The starting design was a nanobody (VHH) directed at a DUF3841 domain-containing protein from Bacillota, and it met this target with all three CDRs and part of its framework. No binding was measured: the structures and outcomes described here all came from a predictive model.

Target sequence, possibly one domain of the protein: MGSNRSGSEQSGNEKNRNEKVTLWTRQPVSSLEQIKKDGVYRTKKQYIEEYFEDIAPYFLNLYSWFTEQASKIVPKPDGVEFPVWCSISEEYMLRPIEGTVVYVLEVKENEIVYFDSFKWDLVLNHLYIPKDEEDLKQYQEELEQKGFKDSFSFIEGKYAAAYPWERKRVMDSWVRIFEIDEWHPMKVQANIWEIREEQIREVIPYQP

Starting nanobody: EVQLVESGGGLVQAGGSLRLSCVASGIIIEYRPIAWYRQPPGNERDWVATIFRGLISYADSVKGRFTVSRDNAKNTLYLQMNSLEPEDTATYYCWDRFRDIWGQGTLVTVSS

Predicted structure:
Amino acid sequence: MGSNRSGSEQSGNEKNRNEKVTLWTRQPVSSLEQIKKDGVYRTKKQYIEEYFEDIAPYFLNLYSWFTEQASKIVPKPDGVEFPVWCSISEEYMLRPIEGTVVYVLEVKENEIVYFDSFKWDLVLNHLYIPKDEEDLKQYQEELEQKGFKDSFSFIEGKYAAAYPWERKRVMDSWVRIFEIDEWHPMKVQANIWEIREEQIREVIPYQP
Amino acid sequence: EVQLVESGGGLVQAGGSLRLSCVASGIIIEYRPIAWYRQPPGNERDWVATIFRGLISYADSVKGRFTVSRDNAKNTLYLQMNSLEPEDTATYYCWDRFRDIWGQGTLVTVSS
């Protein structure tokens, strides 16, 4: 997932929220047929299952959590189950690979949920997201005192049932993915709920 | 920059063993869902195994013969292949599913 943000505003005024911004997203080439047929492309559970195969349940659970939380910020259309993630920067977009295309989209900013992809990597690893460096240091000290390497054990594995307060604390921290500390295009990514045909400005094919 | 480099391939007799390595740079391999794939000559890539943190899974064709392990200090993933069969002949790749990054591959040839 990559990013590029035009302009300098992280949340700007009402004028900026209604403006269109450019996003980049790599999708299966089969999405072209769906858009041609239906006028819209949405992520389906089976695409996630095919991509992750045997470990798909782990990621489906977290993607569903993301969908639920992001829908509180920008309501999702009926029938949408999973996110479409985009780069805000051409420089940091995922490049086309065999079997994929990259859509260049023009999207109204009020349809976008921005998130910090580095913080999202912490969620993917069941890790605590600290408020700041002092909180991180304090949390690491608490883990050491309890004899744990990281917070993964509170979510998965043999200790998950034994530490319900620690589990809750970790999971409560995950909404911080939506708190953008630095609007760097490598860190910030965009969530949209679907790709509509009228949003597509360009389709970049794979070129071997 | 992110890079995955496979090594340890070579020629081995049927029934033998071989250990492949996948060395990562630019990422922390423990925090990535890394898969081993193989491409037999003239065929499509086939999934072999996946490791992510403590989650490990294997294709049915290699269960009980292949073992994935990870050395976090060396940022290296291993594929221990035992009881090798001629059908295991392929180029073996490691793949970071999260960032969609592939290594260049290492060739394994199993002779009868």

Residues are numbered sequentially along each chain, not by an antibody scheme. The nanobody lay across a largely helical surface, where the target's Y51, F52, I55, Y58 and F59 formed a nonpolar patch bordered by charged and polar groups. CDR2 covered much of this patch and reached the target's N125, D150 and F152. CDR1 touched the target's F59, N125 and K149, while CDR3 formed salt bridges with its R26, E53 and D121. From the framework, Y37 and W47 met the target's acidic loop at E53 and D54.

## Variant 1: T50I

The first mutation, T50I, replaced a CDR2 threonine that packed against the target's I55. Predicted affinity increased, and the variant became the running best.

The isoleucine kept that contact, while the binder's W95 lost its packing on the target's Y51. Isoleucine branches as threonine does but is longer and has no hydroxyl, which probably suited so nonpolar a neighbour.

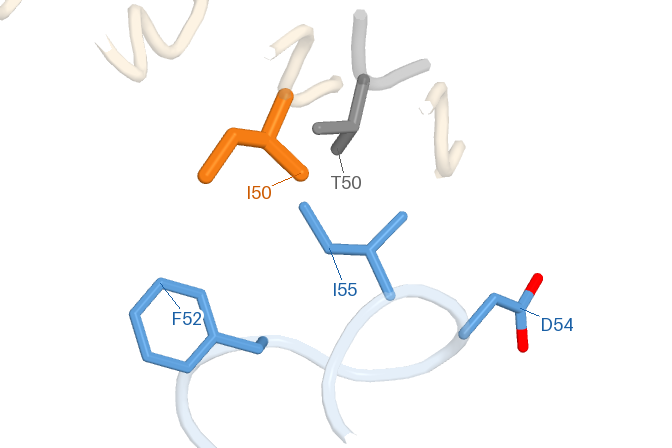
T50I beside the target's F52, D54 and I55, with the old side chain in gray, the new one in orange and target residues in blue. Here and below, any dashes link polar atoms that lie close in one sampled model; the description keeps to bonds found in a majority of the models.

## Variant 2: I50P and R53L

I50P and R53L both altered CDR2. I50 had rested on the target's I55, and R53 had made a hydrogen bond to the target's N125, a salt bridge with D150 and a packing contact with F152. Predicted affinity fell sharply, so the running best stood.

The model could not place this variant reliably. Proline may have distorted the strand leading into CDR2, and leucine could supply neither of arginine's polar interactions. Either might have been enough.

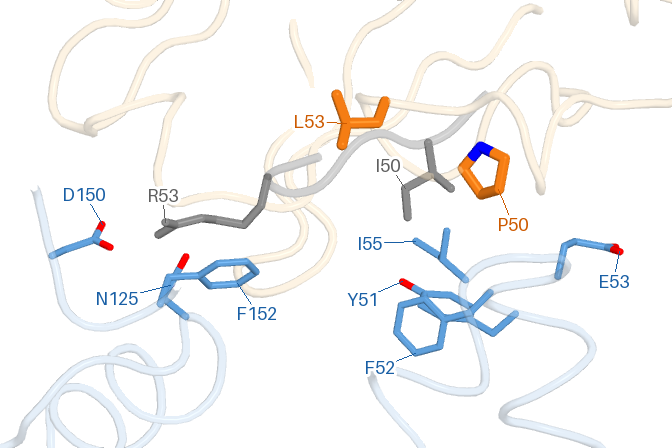
I50P and R53L laid onto the earlier design's pose, near the target's F52, I55, N125, D150 and F152.

## Variant 3: R53T and D100Y

R53T again replaced the arginine that touched the target's N125, D150 and F152. It came with D100Y, at a CDR3 aspartate paired with the target's R26. The result was a large decrease in predicted affinity, and neither mutation was kept.

No dependable binding pose emerged. Both new side chains were uncharged, so the loss of salt bridges in separate loops is a plausible cause, though their shares cannot be separated.

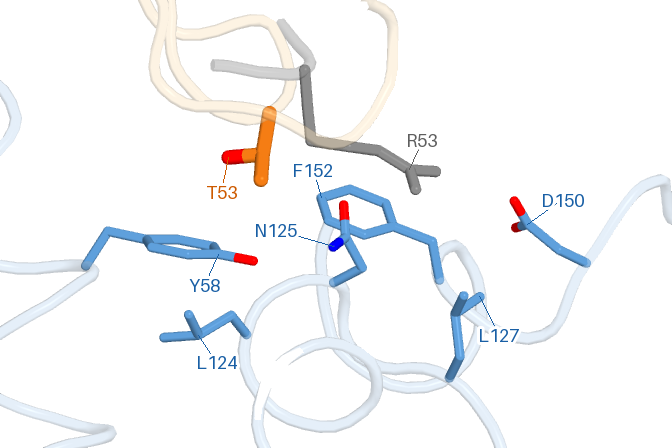
R53T laid onto the earlier design's pose, near the target's N125, D150 and F152.

## Variant 4: Y31L and F52L

Y31L and F52L exchanged two aromatic residues for leucine. In CDR1, Y31 had packed on the target's N125 and L127 and hydrogen-bonded to N125 through its backbone. In CDR2, the binder's F52 had lain against the target's Y58, F59 and N125. Predicted affinity dropped steeply, and the pair was discarded.

The arrangement of the complex became uncertain. Leucine is hydrophobic but lacks a broad, flat face, which may have mattered against the target's aromatic rings.

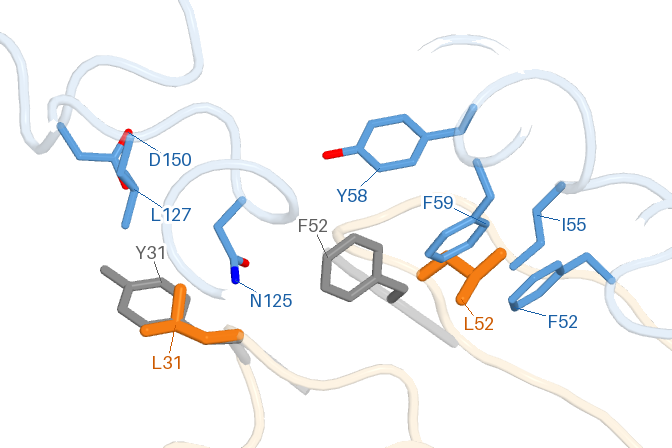
Y31L and F52L laid onto the earlier design's pose, near the target's Y58, F59, N125 and L127.

## Variant 5: Y31R and R99L

Y31R put arginine in place of the tyrosine lying on the target's N125 and L127, while R99L replaced a CDR3 arginine that formed a salt bridge with the target's D121. Together they raised predicted affinity and gave a new running best.

R31 preserved the tyrosine's packing and backbone hydrogen bond, whereas L99 found no lasting partner. The binder's F98 traded the target's F59 and L124 for Y51, and its R97 came close to the like-charged target residue R26. These contacts did not readily explain the gain. One possibility is that positive charge at position 31 suited the nearby target acids D121 and D150.

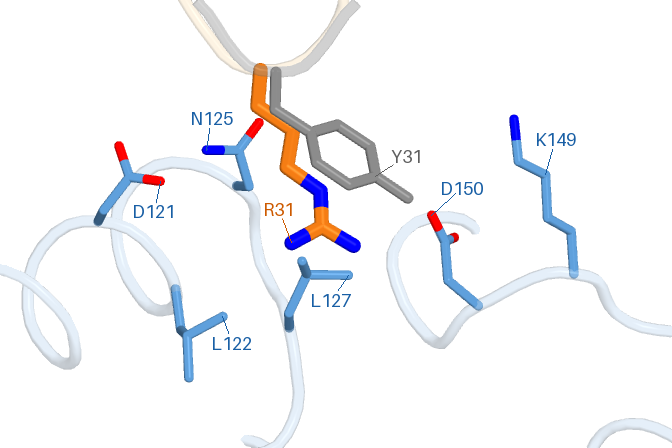
Y31R among the target's D121, N125, L127 and D150.

## Variant 6: R31Y

R31Y restored tyrosine at the position touching the target's N125 and L127, with L99 left in place. Predicted affinity decreased, and arginine was retained.

The tyrosine made the same contacts, and the binder's F52 gained one with the target's L124. This reversal isolated a preference for arginine over tyrosine at position 31. With no salt bridge from R31 in the model, longer-range attraction remained a tentative explanation.

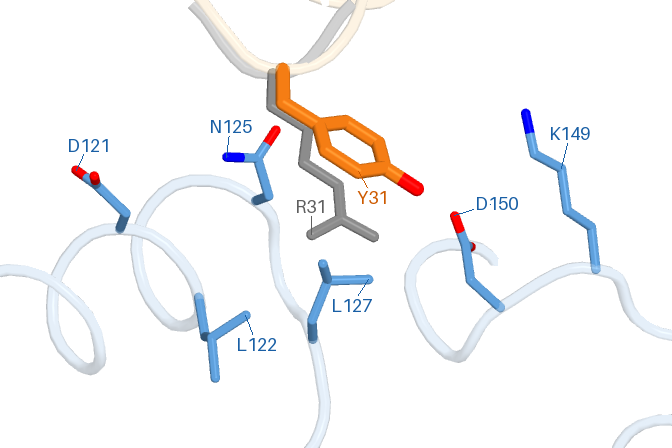
R31Y among the target's D121, N125, L127 and D150.

## Variant 7: R53N and L55K

R53N shortened the CDR2 residue that reached the target's N125, D150 and F152. Alongside it, L55K placed a charge where leucine had packed on the target's I55 and Y58. A large fall in predicted affinity left the running best unchanged.

The model settled on no reliable pose. Asparagine can form hydrogen bonds but lacks arginine's reach and charge, and lysine may have been poorly accommodated beside nonpolar groups.

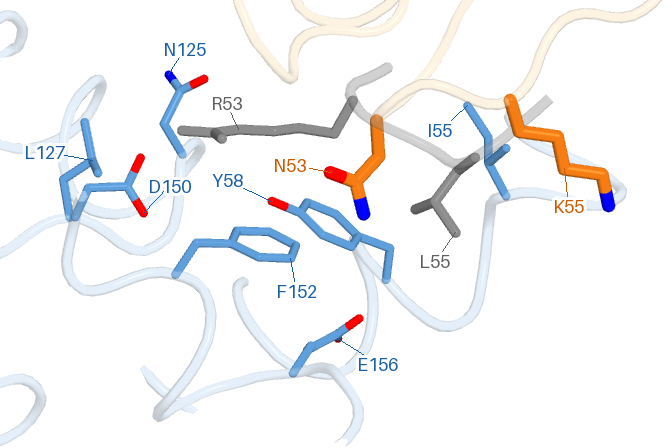
R53N and L55K near the target's I55, Y58, N125, D150 and F152.

## Variant 8: I50T

I50T returned threonine to CDR2, where the isoleucine by now touched the target's Y51, F52 and I55. Predicted affinity decreased greatly, so I50 stayed.

Threonine reached only I55. The binder's W95 also lost contact with the target's I97, and its F98 moved from the target's Y51 back to F59 and L124. In agreement with the first variant, the larger nonpolar side chain appeared to fill this part of the patch better.

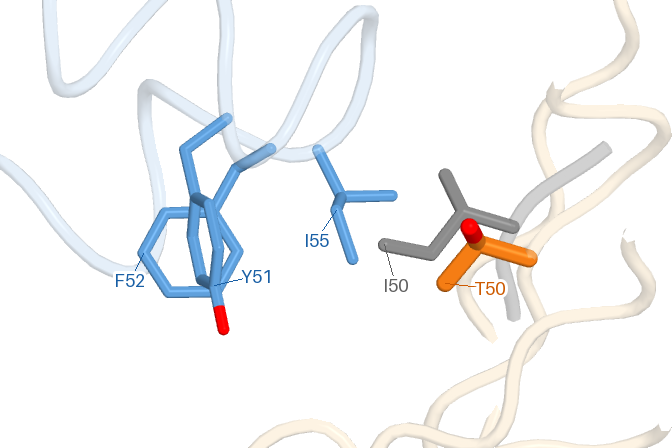
I50T beside the target's Y51, F52 and I55.

## Variant 9: F52L and R53N

F52L and R53N changed adjacent CDR2 residues: the ring on the target's Y58, F59 and N125, and the arginine spanning N125, D150 and F152. The combination lowered predicted affinity severely and was not carried forward.

Once more the binding pose was uncertain. Losing aromatic packing and a salt bridge together may have unseated CDR2, although neither mutation was ever tried alone.

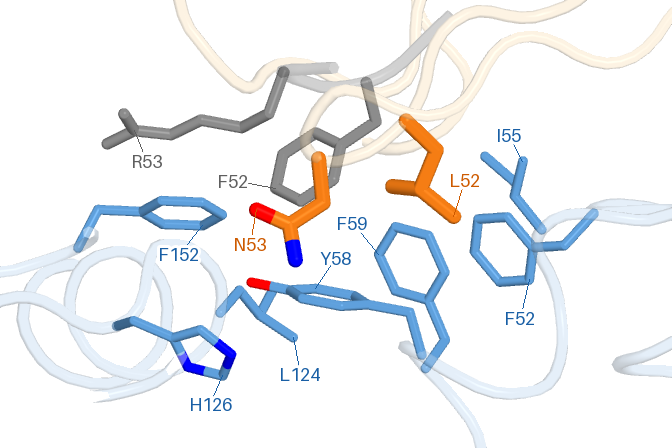
F52L and R53N laid onto the earlier design's pose, near the target's Y58, F59 and F152.

## Variant 10: R97K and D100G

R97K and D100G both lay in CDR3. R97 had packed on the target's Y51 close to the positive R26, and D100 had formed a salt bridge with that same R26. Predicted affinity rose, making this the running best.

K97 packed on the target's Y51 and F52 and hydrogen-bonded with Y51 through backbone groups, while G100 only grazed the target. The binder's L99 gained a backbone hydrogen bond to the target's R26, and F98 regained the target's F59 and L124. Elsewhere, the binder's E44 no longer lay near the like-charged target residue E98, though S57 lost a hydrogen bond to the backbone of the target's D54 and W95 left the target's I97. A slimmer cation and a flexible glycine may jointly have let CDR3 settle well enough to offset the lost salt bridge.

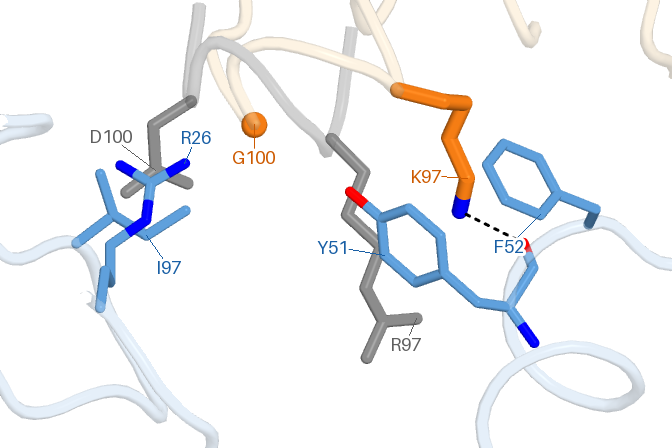
R97K and D100G near the target's R26, Y51, F52 and I97, with the old binder laid onto the new pose.

## Variant 11: S57G

S57G removed a CDR2 side chain that packed against the target's D54 and hydrogen-bonded to it. An increase in predicted affinity followed, and the glycine joined the running best.

G57 itself made little contact. However, the binder's Y58 gained a backbone hydrogen bond to the target's D54, and framework W47 packed against that aspartate. Removing the serine probably made room for a closer fit.

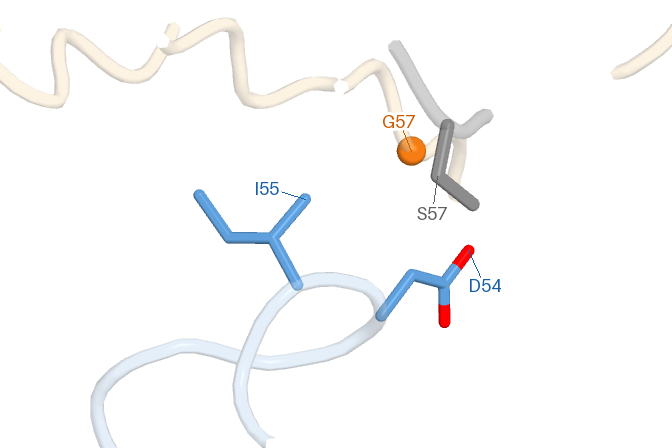
S57G beside the target's D54 and I55.

## Variant 12: G100L

G100L added bulk to CDR3 where glycine had only brushed the target's R26, Y51 and I97. Predicted affinity went down, and glycine was kept.

Leucine did pack on R26 and Y51, but the binder's L99 lost its backbone hydrogen bond to R26, and K97 lost contact with the target's F52. The added packing seems to have cost the loop a better position.

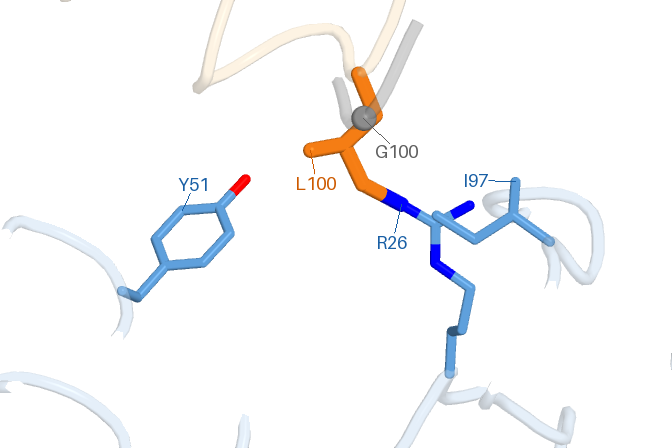
G100L beside the target's R26, Y51 and I97.

## Variant 13: F52W

F52W enlarged the binder's ring that lay on the target's Y58, F59 and N125. The mutation brought a steep decrease in predicted affinity and was dropped.

Tryptophan kept those partners, reached the target's I55 and L124, and hydrogen-bonded to its Y58, while the binder's L55 lost its packing on I55. The richer contacts do not account for so large a loss. The indole may have crowded a space that phenylalanine already filled.

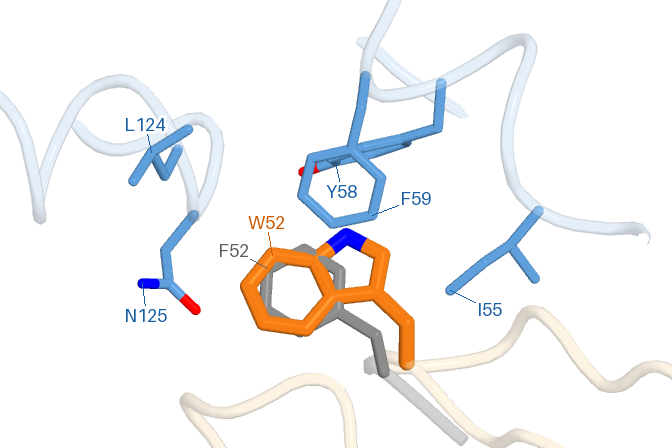
F52W among the target's I55, Y58, F59, L124 and N125.

## Variant 14: L55Y

L55Y introduced an aromatic ring where the CDR2 leucine touched the target's I55 and Y58. Predicted affinity decreased, leaving leucine in the running best.

Tyrosine retained both contacts and added a hydrogen bond to the target's E156, so the contacts offered no clear cause. A bond to a water-exposed carboxylate often gains little, and the rigid ring may have fitted less comfortably.

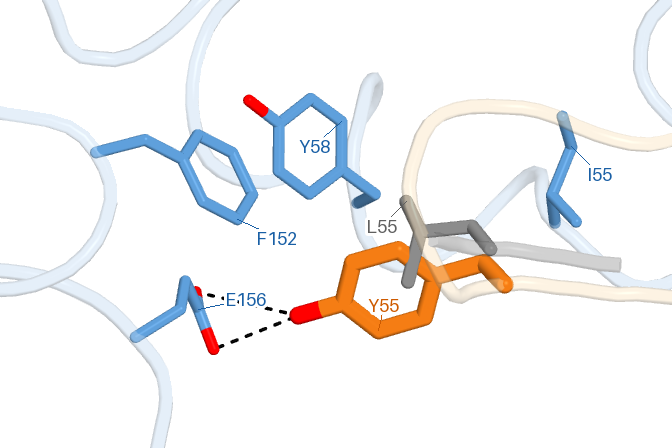
L55Y near the target's I55, Y58 and E156.

## Variant 15: I50L and F98M

I50L altered the branching of the CDR2 residue on the target's F52 and I55, and F98M replaced the CDR3 ring on the target's F52, F59 and L124. Predicted affinity was much lower, and both original residues stayed.

L50 kept isoleucine's partners, but M98 touched only the target's F52. The binder's W47 lost the target's D54, while W95 regained the target's I97. Reduced packing at position 98 is a likely contributor, though the change of shape at position 50 cannot be excluded.

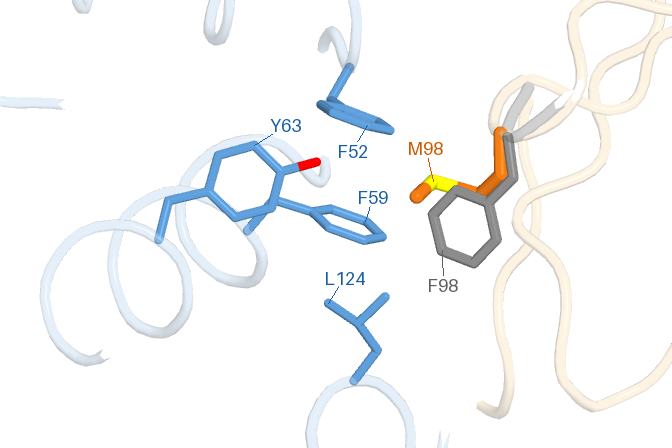
F98M near the target's F52, F59 and L124.

## Variant 16: R31I and L55V

R31I replaced the CDR1 arginine that packed on the target's N125 and bonded to it through the backbone. L55V shortened the CDR2 leucine on the target's I55 and Y58. Predicted affinity declined sharply, and the running best was unchanged.

I31 still packed on N125 but lost the hydrogen bond, V55 kept leucine's partners, and the binder's P33 lost contact with the target's F52. A neutral, β-branched residue may have disturbed CDR1, but valine's shorter reach could also have contributed.

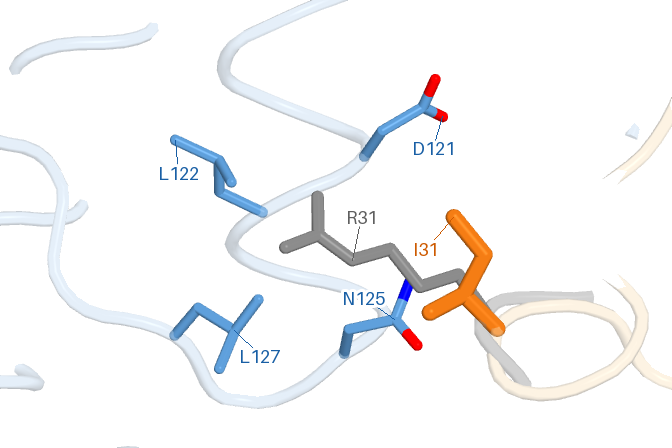
R31I near the target's D121, L122, N125 and L127.

## What the predictions favor

The best design overall was variant 11, carrying Y31R, T50I, S57G, R97K, R99L and D100G. Its interface was modelled with confidence, and its predicted affinity was far above that of the start.

Final nanobody: EVQLVESGGGLVQAGGSLRLSCVASGIIIERRPIAWYRQPPGNERDWVAIIFRGLIGYADSVKGRFTVSRDNAKNTLYLQMNSLEPEDTATYYCWDKFLGIWGQGTLVTVSS

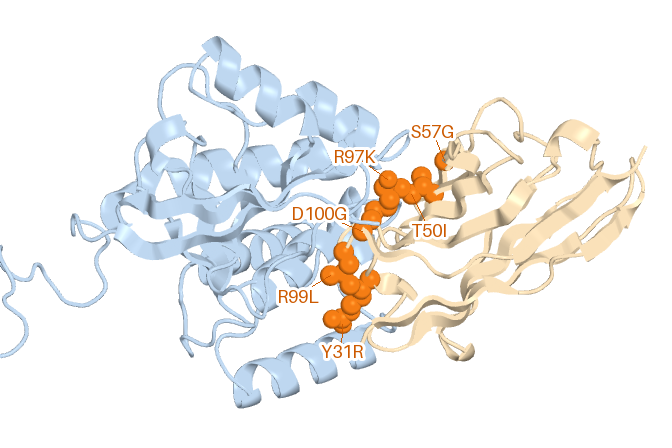
The whole final complex, with the target in pale blue, the binder in pale orange and side chains that differ from the start as orange spheres.

The predictions favored closely fitted hydrophobic side chains on the target's F52, I55, Y58 and F59. On the binder, this meant isoleucine over threonine at position 50, phenylalanine over tryptophan at 52 and leucine over tyrosine at 55. The binder's F98 covered the same patch, although its only replacement came with a second mutation.

Around the patch, they favored arginine at binder position 31, with its backbone bonded to the target's N125, and at 53, facing the target's D150 and F152. Every variant lacking R53 lost a reliable pose, but each carried another mutation too. Glycine was preferred at binder positions 57 and 100, apparently letting neighbouring backbone groups reach the target's D54 and R26. K97, lying on the target's Y51, and L99 belonged to the best design without being tested alone.

The changes to avoid were added bulk at binder positions 52, 55 and 100, a small polar residue at 50 and, less certainly, loss of the ring at 52 or 98 or the charge at 53. On this target, extra contacts made by one side chain were a poor guide to predicted affinity, especially when its neighbours lost theirs.